The target was an archaeal FAD synthase.

Target sequence: MQTVMVAGTFDVLHKGHEFFLKEAKKHGTRLVVIVARDESVERFKGRKPLYSEQARVDALRKLGIADEAMLGHKGDIFEVIGEVKPDIICLGYDQRVGEEELAKELKRRNIPARVVRLPSHEPHIYKSSKLRPSSVP

Starting minibinder: SLKNVKFSLKEKEEFAEKLLSYLRANDYARALRLLDYIAERSDSLVEFVRKKAKENEEDYEKYKELVYFYKFYHKQ

Predicted structure:
Amino acid sequence: MQTVMVAGTFDVLHKGHEFFLKEAKKHGTRLVVIVARDESVERFKGRKPLYSEQARVDALRKLGIADEAMLGHKGDIFEVIGEVKPDIICLGYDQRVGEEELAKELKRRNIPARVVRLPSHEPHIYKSSKLRPSSVP
Amino acid sequence: SLKNVKFSLKEKEEFAEKLLSYLRANDYARALRLLDYIAERSDSLVEFVRKKAKENEEDYEKYKELVYFYKFYHKQ
């Protein structure tokens, strides 16, 4: 059995999320999705998600790609990794975890999980242009 | 990705102070957007900001919480 773990907010599921989850599932037999808590999203984004954490978990379960969906911890990701015990951690193409940085930290902690970066569904660079009016300085 | 944009030391200091001022004000939404801006452009600026945050224990605790959310939850 090969357990794959992914993490995210997954507020409004779309084709990009479906592609991401399908690509992650290819790397193992059990896909576990870690979902950001409402408190964390509100704290760091400054607004509540459109769907509650339970509704987001339920939507992932109904989608039928992931084998499990569960809420994350408020602490660090390594508490969740310790509970899930994944063989593989998959990162989205634009997820801001460095593959080498995470792999190095896993090795330092004697965690035998591999890190895999997944391809993009439809790569666009529109994020930069949409954020420029609020960018600093 | 806009990786490898060059920033002067003065610019790096200005970005670090701006991000830390947001954290001190508990304005995590602005801190998150600024972190995303610099992370898209310069790994060395991200490292510079991290080192500046480490100079103060309270700043660093807030910085670590922001970065944890940014790395694992923000983009998905």
């Amino acid at each position: 059995m090969q357990t794959v773990m992914v993490a995210g907010t997954f507020d409004v599921l779309h084709k990009g999320h479906e592609f991401f989850l399908k690509e992650a599932k290819k790397h193992g037999t059990r896909l576990v999705v870690i979902v950001a808590r409402d408190e964390s999203v509100e704290r760091f984004k400054g607004r509540k998600p459109l769907y509650s954490e339970q509704a987001r978990v339920d939507a992932l379960r109904k989608l039928g790609i992931a084998d499990e969906a569960m809420l994350g911890h408020k602490g660090d990701i390594f508490e969740v990794i310790g509970e899930v015990k994944p063989d593989i951690i998959c990162l989205g193409y634009d997820q801001r975890v460095g593959e080498e940085e995470l792999a190095k930290e896993l090795k330092r902690r004697n965690i035998p999980a591999r890190v895999v970066r997944l391809p993009s569904h439809e790569p666009h660079i529109y994020k930069s242009s949409k954020l420029r009016p609020s960018s600093v300085p | 990705s806009l990786k490898n944009v060059k920033f002067s030391l003065k610019e790096k200091e200005e970005f670090a102070e701006k991000l830390l001022s947001y954290l001190r004000a508990n304005d995590y939404a602005r801190a998150l957007r600024l972190l995303d801006y610099i992370a898209e452009r310069s790994d060395s600026l991200v490292e510079f900001v991290r080192k500046k945050a480490k100079e103060n224990e309270e700043d660093y605790e807030k910085y670590k919480e922001l970065v944890y959310f940014y790395k694992f939850y923000h983009k998905q």

Every structure and binding outcome here was computed, and none was tested by experiment.

The first step put arginine in place of the binder's Lys3, in a loop, and phenylalanine in place of Tyr68, in helix 4. Predicted binding improved. Lys3 had sat near the target's Arg96, also positive, whereas Arg3 lay against the target's Ser134, possibly easing repulsion. Phe68 gave up a hydrogen bond to the backbone of target His73 but kept its ring against target Gly75, Asp76 and Ile77. Neither mutation could be credited alone, and both were carried into the incumbent, the best design so far.

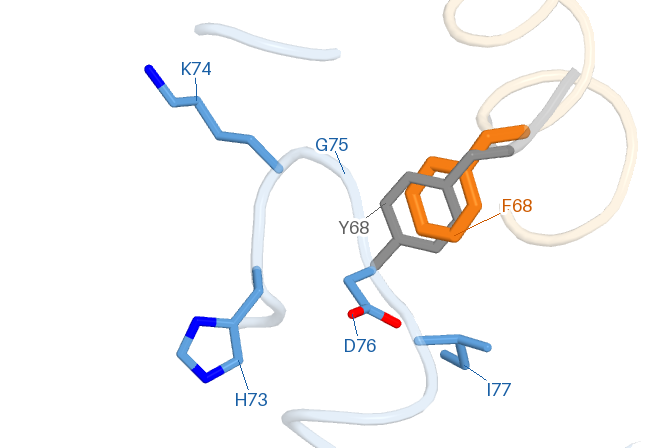
Phenylalanine (orange) in place of the binder's Tyr68 (gray), with target residues His73 to Ile77 in blue. Throughout, dashed lines are the polar contacts of just the one model drawn; some don't hold up in repeat predictions, and the text doesn't count them.

Next came glutamine in place of Phe68 and isoleucine in place of Tyr73, both in helix 4. Predicted affinity fell sharply. The variant could not be placed reliably on the target, so its contacts were unknown. In the incumbent, Tyr73 rested against target Ala7, Gly8 and Ala36 and hydrogen-bonded through its backbone to Thr9. Removing this ring along with that of Phe68 plausibly cost too much packing, and the pair was dropped.

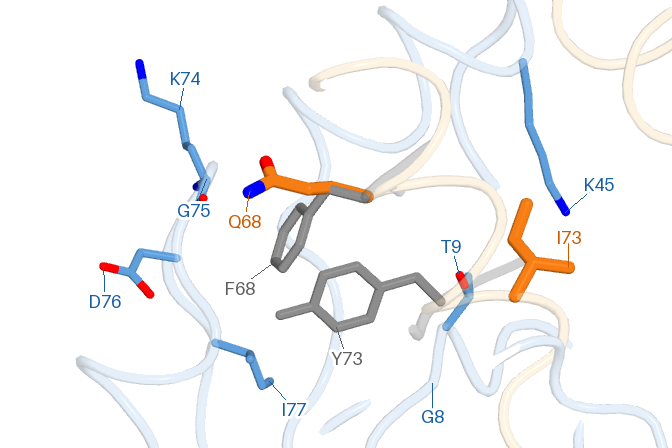
Glutamine in place of Phe68 and isoleucine in place of Tyr73, laid onto the earlier pose beside target Gly8, Thr9 and Ile77.

With leucine in place of Phe69 and arginine in place of Lys71, also in helix 4, predicted binding was essentially unchanged. Phe69 had touched target Ser40, Val41, Phe44 and Lys45, but the smaller leucine reached only Phe44. The pose shifted, and Arg71 traded lysine's salt bridge with target Glu101 for hydrogen bonds to the backbone of Gln95, Arg96 and Val97. Gains may have offset losses, and the incumbent stayed.

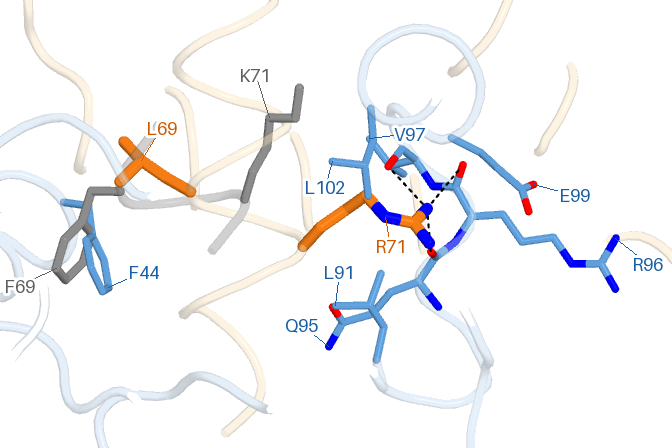
Leucine in place of Phe69 and arginine in place of Lys71, with target Phe44, Gln95, Arg96 and Val97.

Lysine in place of Glu40, in helix 2, reduced predicted binding. Either side chain only grazed the target's Arg96, but charges act at a distance, so the reversal probably turned attraction into repulsion. The binder's Asp43 also lost its hydrogen bond to target Ser134, and its Arg50 parted from target Pro137. Glutamate was retained.

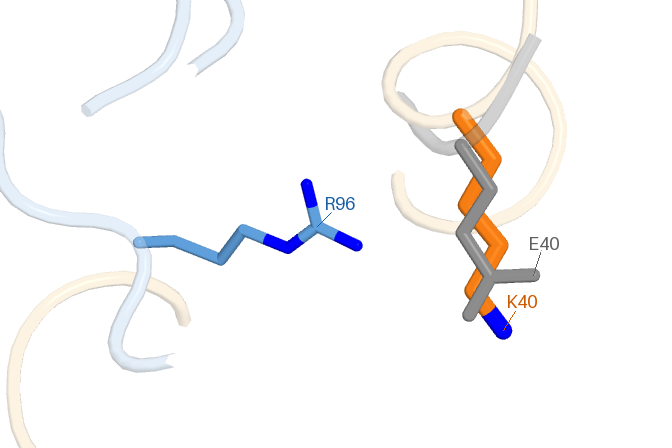
Lysine in place of Glu40, with target Arg96.

The following step placed isoleucine in place of Ala29, in helix 2, and methionine in place of Phe69, in helix 4. It came out far behind in the prediction and was discarded. No dependable bound arrangement emerged. Both original residues had leaned on target Lys45, so adding a branched side chain while removing a flat ring may have disturbed one patch from two sides, although either mutation could have been responsible.

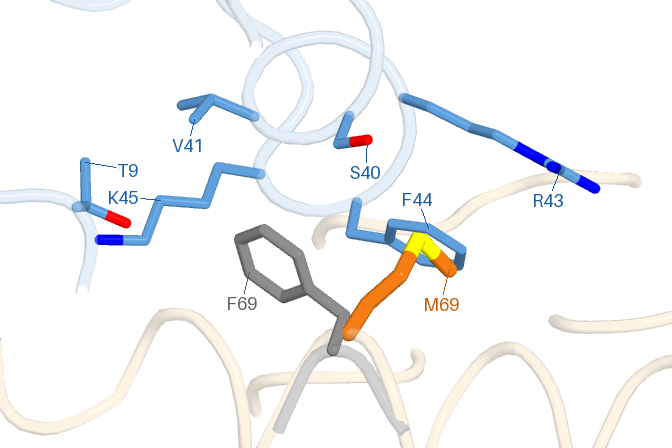
Methionine in place of Phe69, laid onto the earlier pose near target Ser40, Val41, Phe44 and Lys45.

With isoleucine in place of Lys71, in helix 4, predicted affinity rose. Lysine had formed a salt bridge with target Glu101 and touched Arg96, Val97 and Val136. Isoleucine instead nestled against target Val97 and Leu102, with a backbone hydrogen bond to Gln95, suggesting that this nonpolar patch preferred a hydrophobic side chain to a charged one. The binder also shifted, so that its Arg3 formed a salt bridge with target Asp94 and touched Tyr126, while its Val5 met target Ser128. This design became the incumbent.

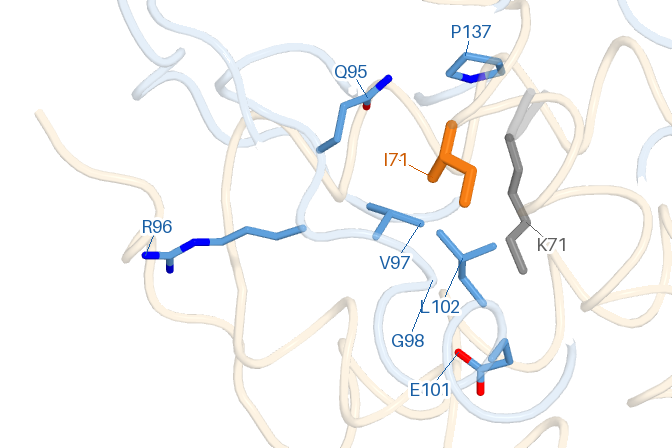
Isoleucine in place of Lys71, with target Gln95, Val97, Glu101 and Leu102.

Valine in place of Leu66, in helix 4, left predicted binding about the same. Leucine had only brushed the target's Phe44, whereas valine sat against it, as did the binder's Leu32. One aliphatic side chain apparently served as well as the other beside this ring, and the mutation was not kept.

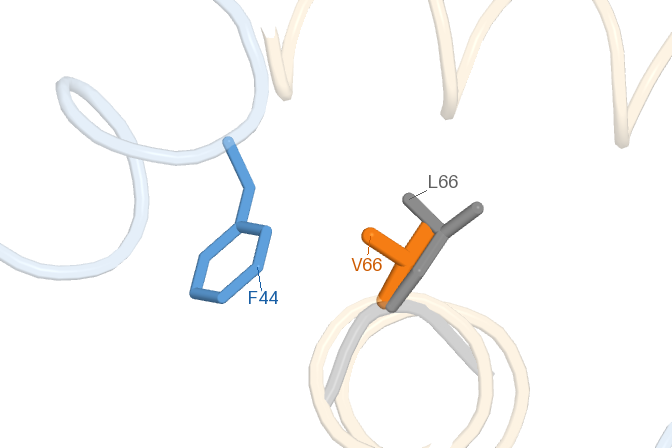
Valine in place of Leu66, with target Phe44.

Another step combined methionine in place of Ala53, in helix 3, with aspartate in place of His74, in the C-terminal loop. Predicted affinity held level. Position 53 made no lasting target contact with either residue. Asp74 turned histidine's contact with target Lys45 into a salt bridge, but the binder's Lys6 and Phe7 lost their hold on target Lys130. Those losses, or the cost of stripping water from the charges, may have cancelled the gain. Neither mutation was adopted.

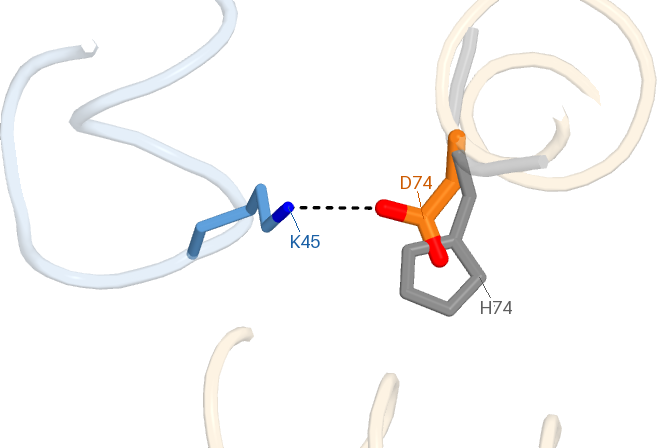
Aspartate in place of the binder's His74, with target Lys45.

Tyrosine in place of Arg50, in helix 3, and tryptophan in place of Phe72, in helix 4, came out even with the incumbent in the prediction. Tyr50 exchanged salt bridges with target Glu100 and Glu101 for packing on both and a hydrogen bond to Glu101. Trp72 stayed in the target's hydrophobic pocket of Ala7, Ile77, Ile81 and Leu102, adding Met5 and Ile89 but leaving Leu91. The pocket seemed to have room for a larger ring, but the pair was set aside.

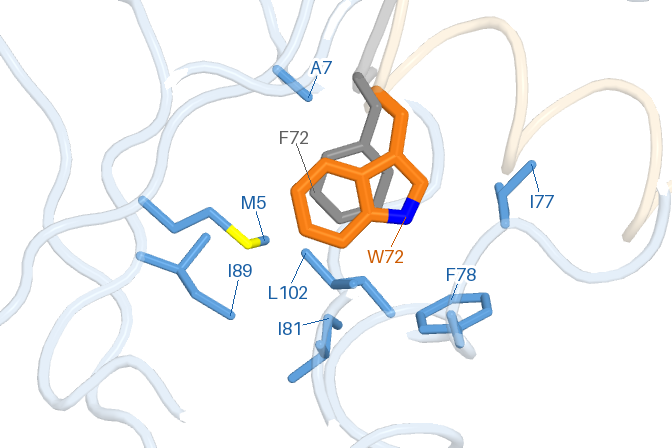
Tryptophan in place of Phe72, with target Met5, Ala7, Ile77, Ile81, Ile89 and Leu102.

Phenylalanine in place of Tyr73, at the end of helix 4, left predicted binding unchanged. The ring still met target Ala7, Gly8, Ala36 and Ile77, although contact with Ile34 and the backbone-to-backbone hydrogen bond with Thr9 disappeared. The hydroxyl therefore seemed dispensable as long as the ring remained. The incumbent kept its tyrosine.

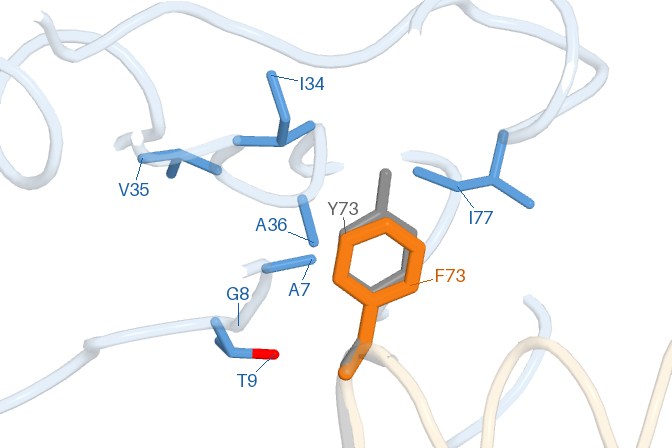
Phenylalanine in place of Tyr73, with target Ala7, Gly8, Thr9, Ile34 and Ala36.

With glutamate in place of Tyr60, in helix 4, predicted affinity hardly moved. Tyrosine had lain against target Glu101 and hydrogen-bonded to it, while glutamate, sharing that residue's charge, found no stable partner. The lost interaction was probably peripheral, and the incumbent stood.

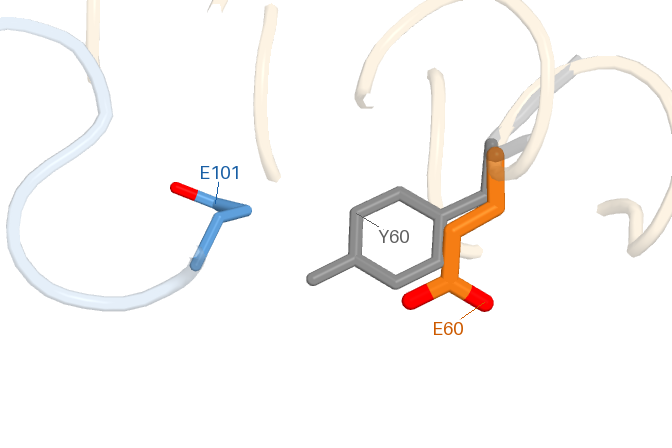
Glutamate in place of Tyr60, with target Glu101.

Isoleucine in place of Phe15, in helix 1, made no real difference to predicted binding. The ring had spanned Pro133 and Val136 near the target's C terminus, and the smaller side chain reached only Val136. The binder's Tyr37 picked up target Pro137, perhaps compensating. Phe15 remained.

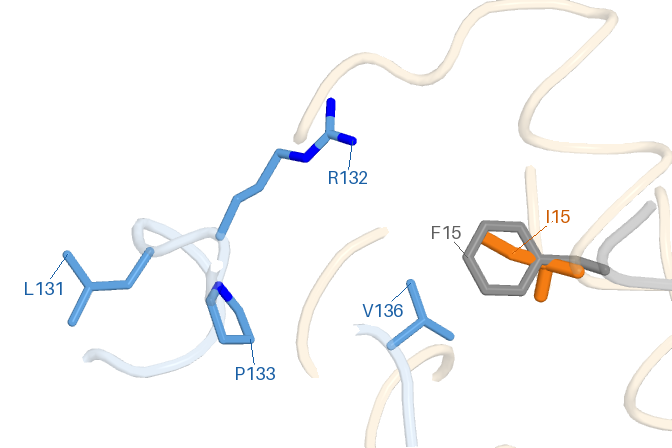
Isoleucine in place of Phe15, with target Pro133 and Val136.

A further step introduced phenylalanine in place of Leu2, in the N-terminal loop, and threonine in place of Phe68, in helix 4. Predicted binding was about as before. Position 2 only skimmed target Tyr126 either way. In the incumbent's shifted pose, Phe68 lay against target Phe78, Glu101, Leu102 and Glu105, whereas threonine touched only Ile77. The contacts did not readily explain this tolerance, but it hinted that the earlier steep fall with glutamine at 68 owed more to the accompanying loss of Tyr73. Neither mutation was kept.

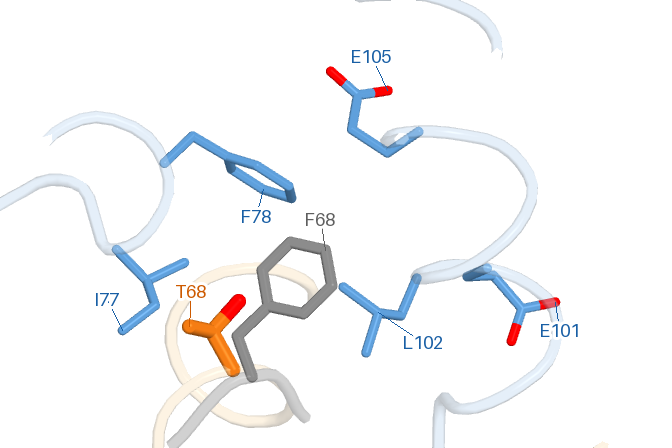
Threonine in place of Phe68, with target Ile77, Phe78, Glu101, Leu102 and Glu105.

Glutamate in place of Arg41, in helix 2, left predicted affinity steady. Arginine had rested on target Lys127 and hydrogen-bonded to Ser129, and glutamate scarcely reached either. Nearby, the binder's Ala39 and Asp43 gained contacts with target Gln95 and Arg96, respectively. Either these made up the difference or the bonds to that target loop had contributed little. The incumbent was retained.

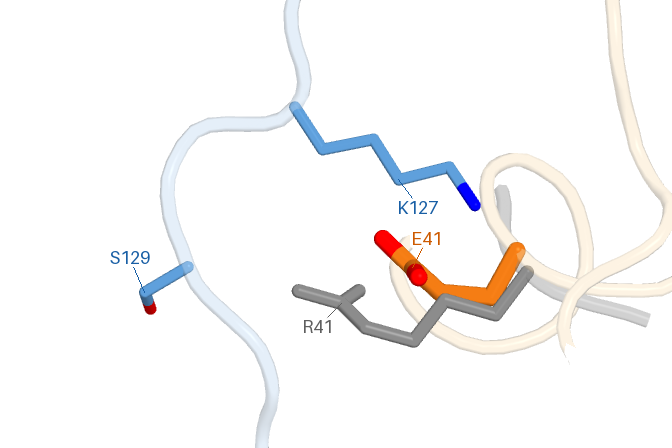
Glutamate in place of Arg41, with target Lys127 and Ser129.

Methionine in place of both Ile71, in helix 4, and Gln76, at the binder's C terminus, gave unchanged predicted binding. Met71 kept the backbone hydrogen bond to target Gln95 and the contact with Leu102, exchanging Val97 for Leu91 and Gly98, consistent with a site that suited hydrophobic side chains. Met76 preserved the hydrogen bonds to target Phe10 and His17, presumably because they came from the binder's backbone. The pair was not carried forward.

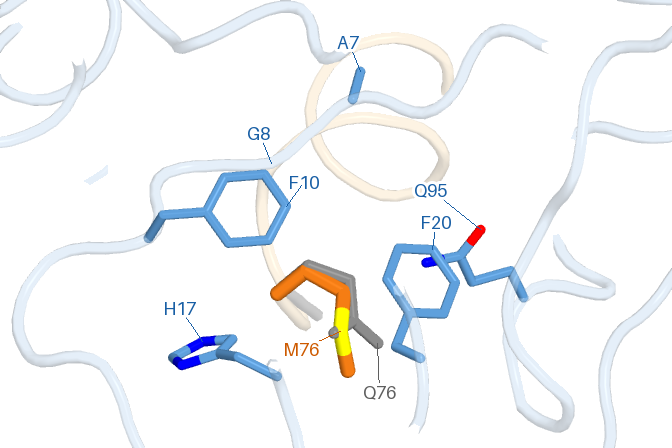
Methionine in place of Gln76, with target Phe10, His17 and Phe20.

With glutamate in place of Ala29, in helix 2, the design came out level in the prediction. Glutamate kept alanine's contact with target Lys45 and extended to Gly46, without forming a salt bridge. Alanine stayed, but the position evidently accepted a longer side chain, so the earlier large loss more likely involved isoleucine's branched shape, the methionine at 69, or their combination.

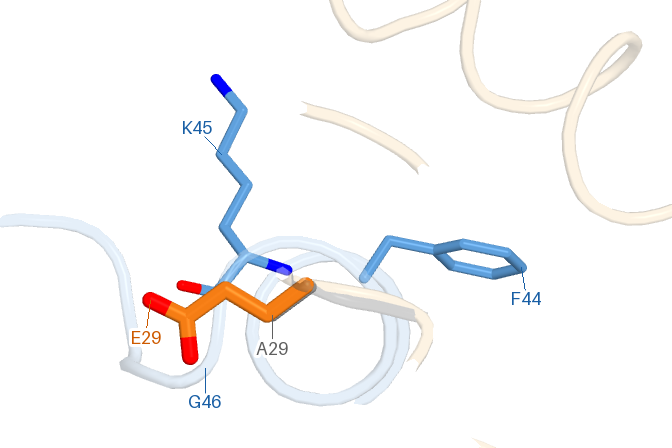
Glutamate in place of Ala29, with target Phe44, Lys45 and Gly46.

Histidine in place of both Arg3 and Lys6, in the N-terminal loop, neither improved nor reduced predicted binding appreciably. His3 lost arginine's salt bridge with target Asp94 and its contact with Tyr126, but also avoided the like charge of Arg96, possibly an even trade. His6 kept the backbone hydrogen bond to target Lys130, which needed no particular side chain. The incumbent held.

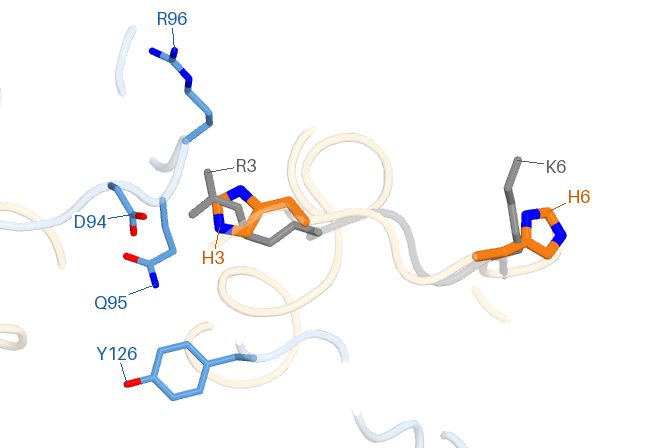
Histidine in place of Arg3 and Lys6, with target Asp94, Gln95, Arg96 and Tyr126.

The best design overall carried arginine in place of Lys3, phenylalanine in place of Tyr68 and isoleucine in place of Lys71. It came out far ahead of the starting design in the prediction, with a confidently modelled interface.

Final minibinder: SLRNVKFSLKEKEEFAEKLLSYLRANDYARALRLLDYIAERSDSLVEFVRKKAKENEEDYEKYKELVFFYIFYHKQ

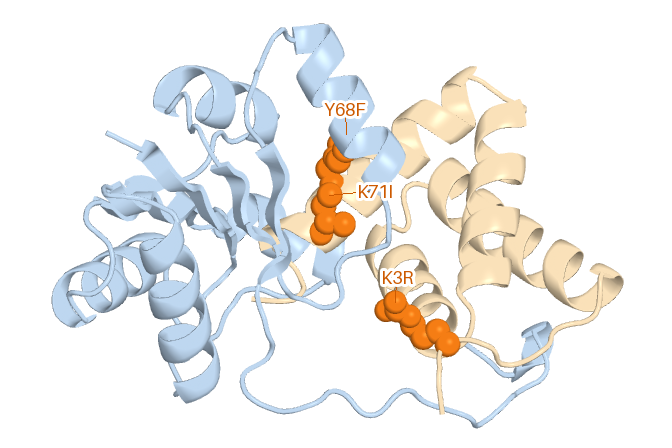
The whole final complex, with the target pale blue, the binder pale orange, and the binder's Arg3, Phe68 and Ile71 as orange spheres.

The predictions favored a binder anchored by the end of helix 4 and the loop after it. The clearest preference was for a hydrophobic residue at binder position 71, facing target Val97 and Leu102: isoleucine outdid lysine, and methionine, tried in a pair, did about as well as isoleucine. Aromatic rings suited position 72, in the pocket around target Ile77 and Ile81, and position 73, against target Ala7, Gly8 and Ala36, with tryptophan tolerated at the former and phenylalanine at the latter. Backbone hydrogen bonds tied this stretch to target Gly8, Thr9 and Phe10.

Binder positions 3 and 68 helped when first mutated together, yet later accepted quite different residues, and positions 15, 41, 60 and 66 were also forgiving. Additional contacts alone did not ensure higher predicted affinity. The changes to avoid were a positive charge at binder position 40, at least in the pose that put it near target Arg96, the joint removal of the rings at 68 and 73, and isoleucine at 29 combined with methionine at 69, beside target Phe44 and Lys45.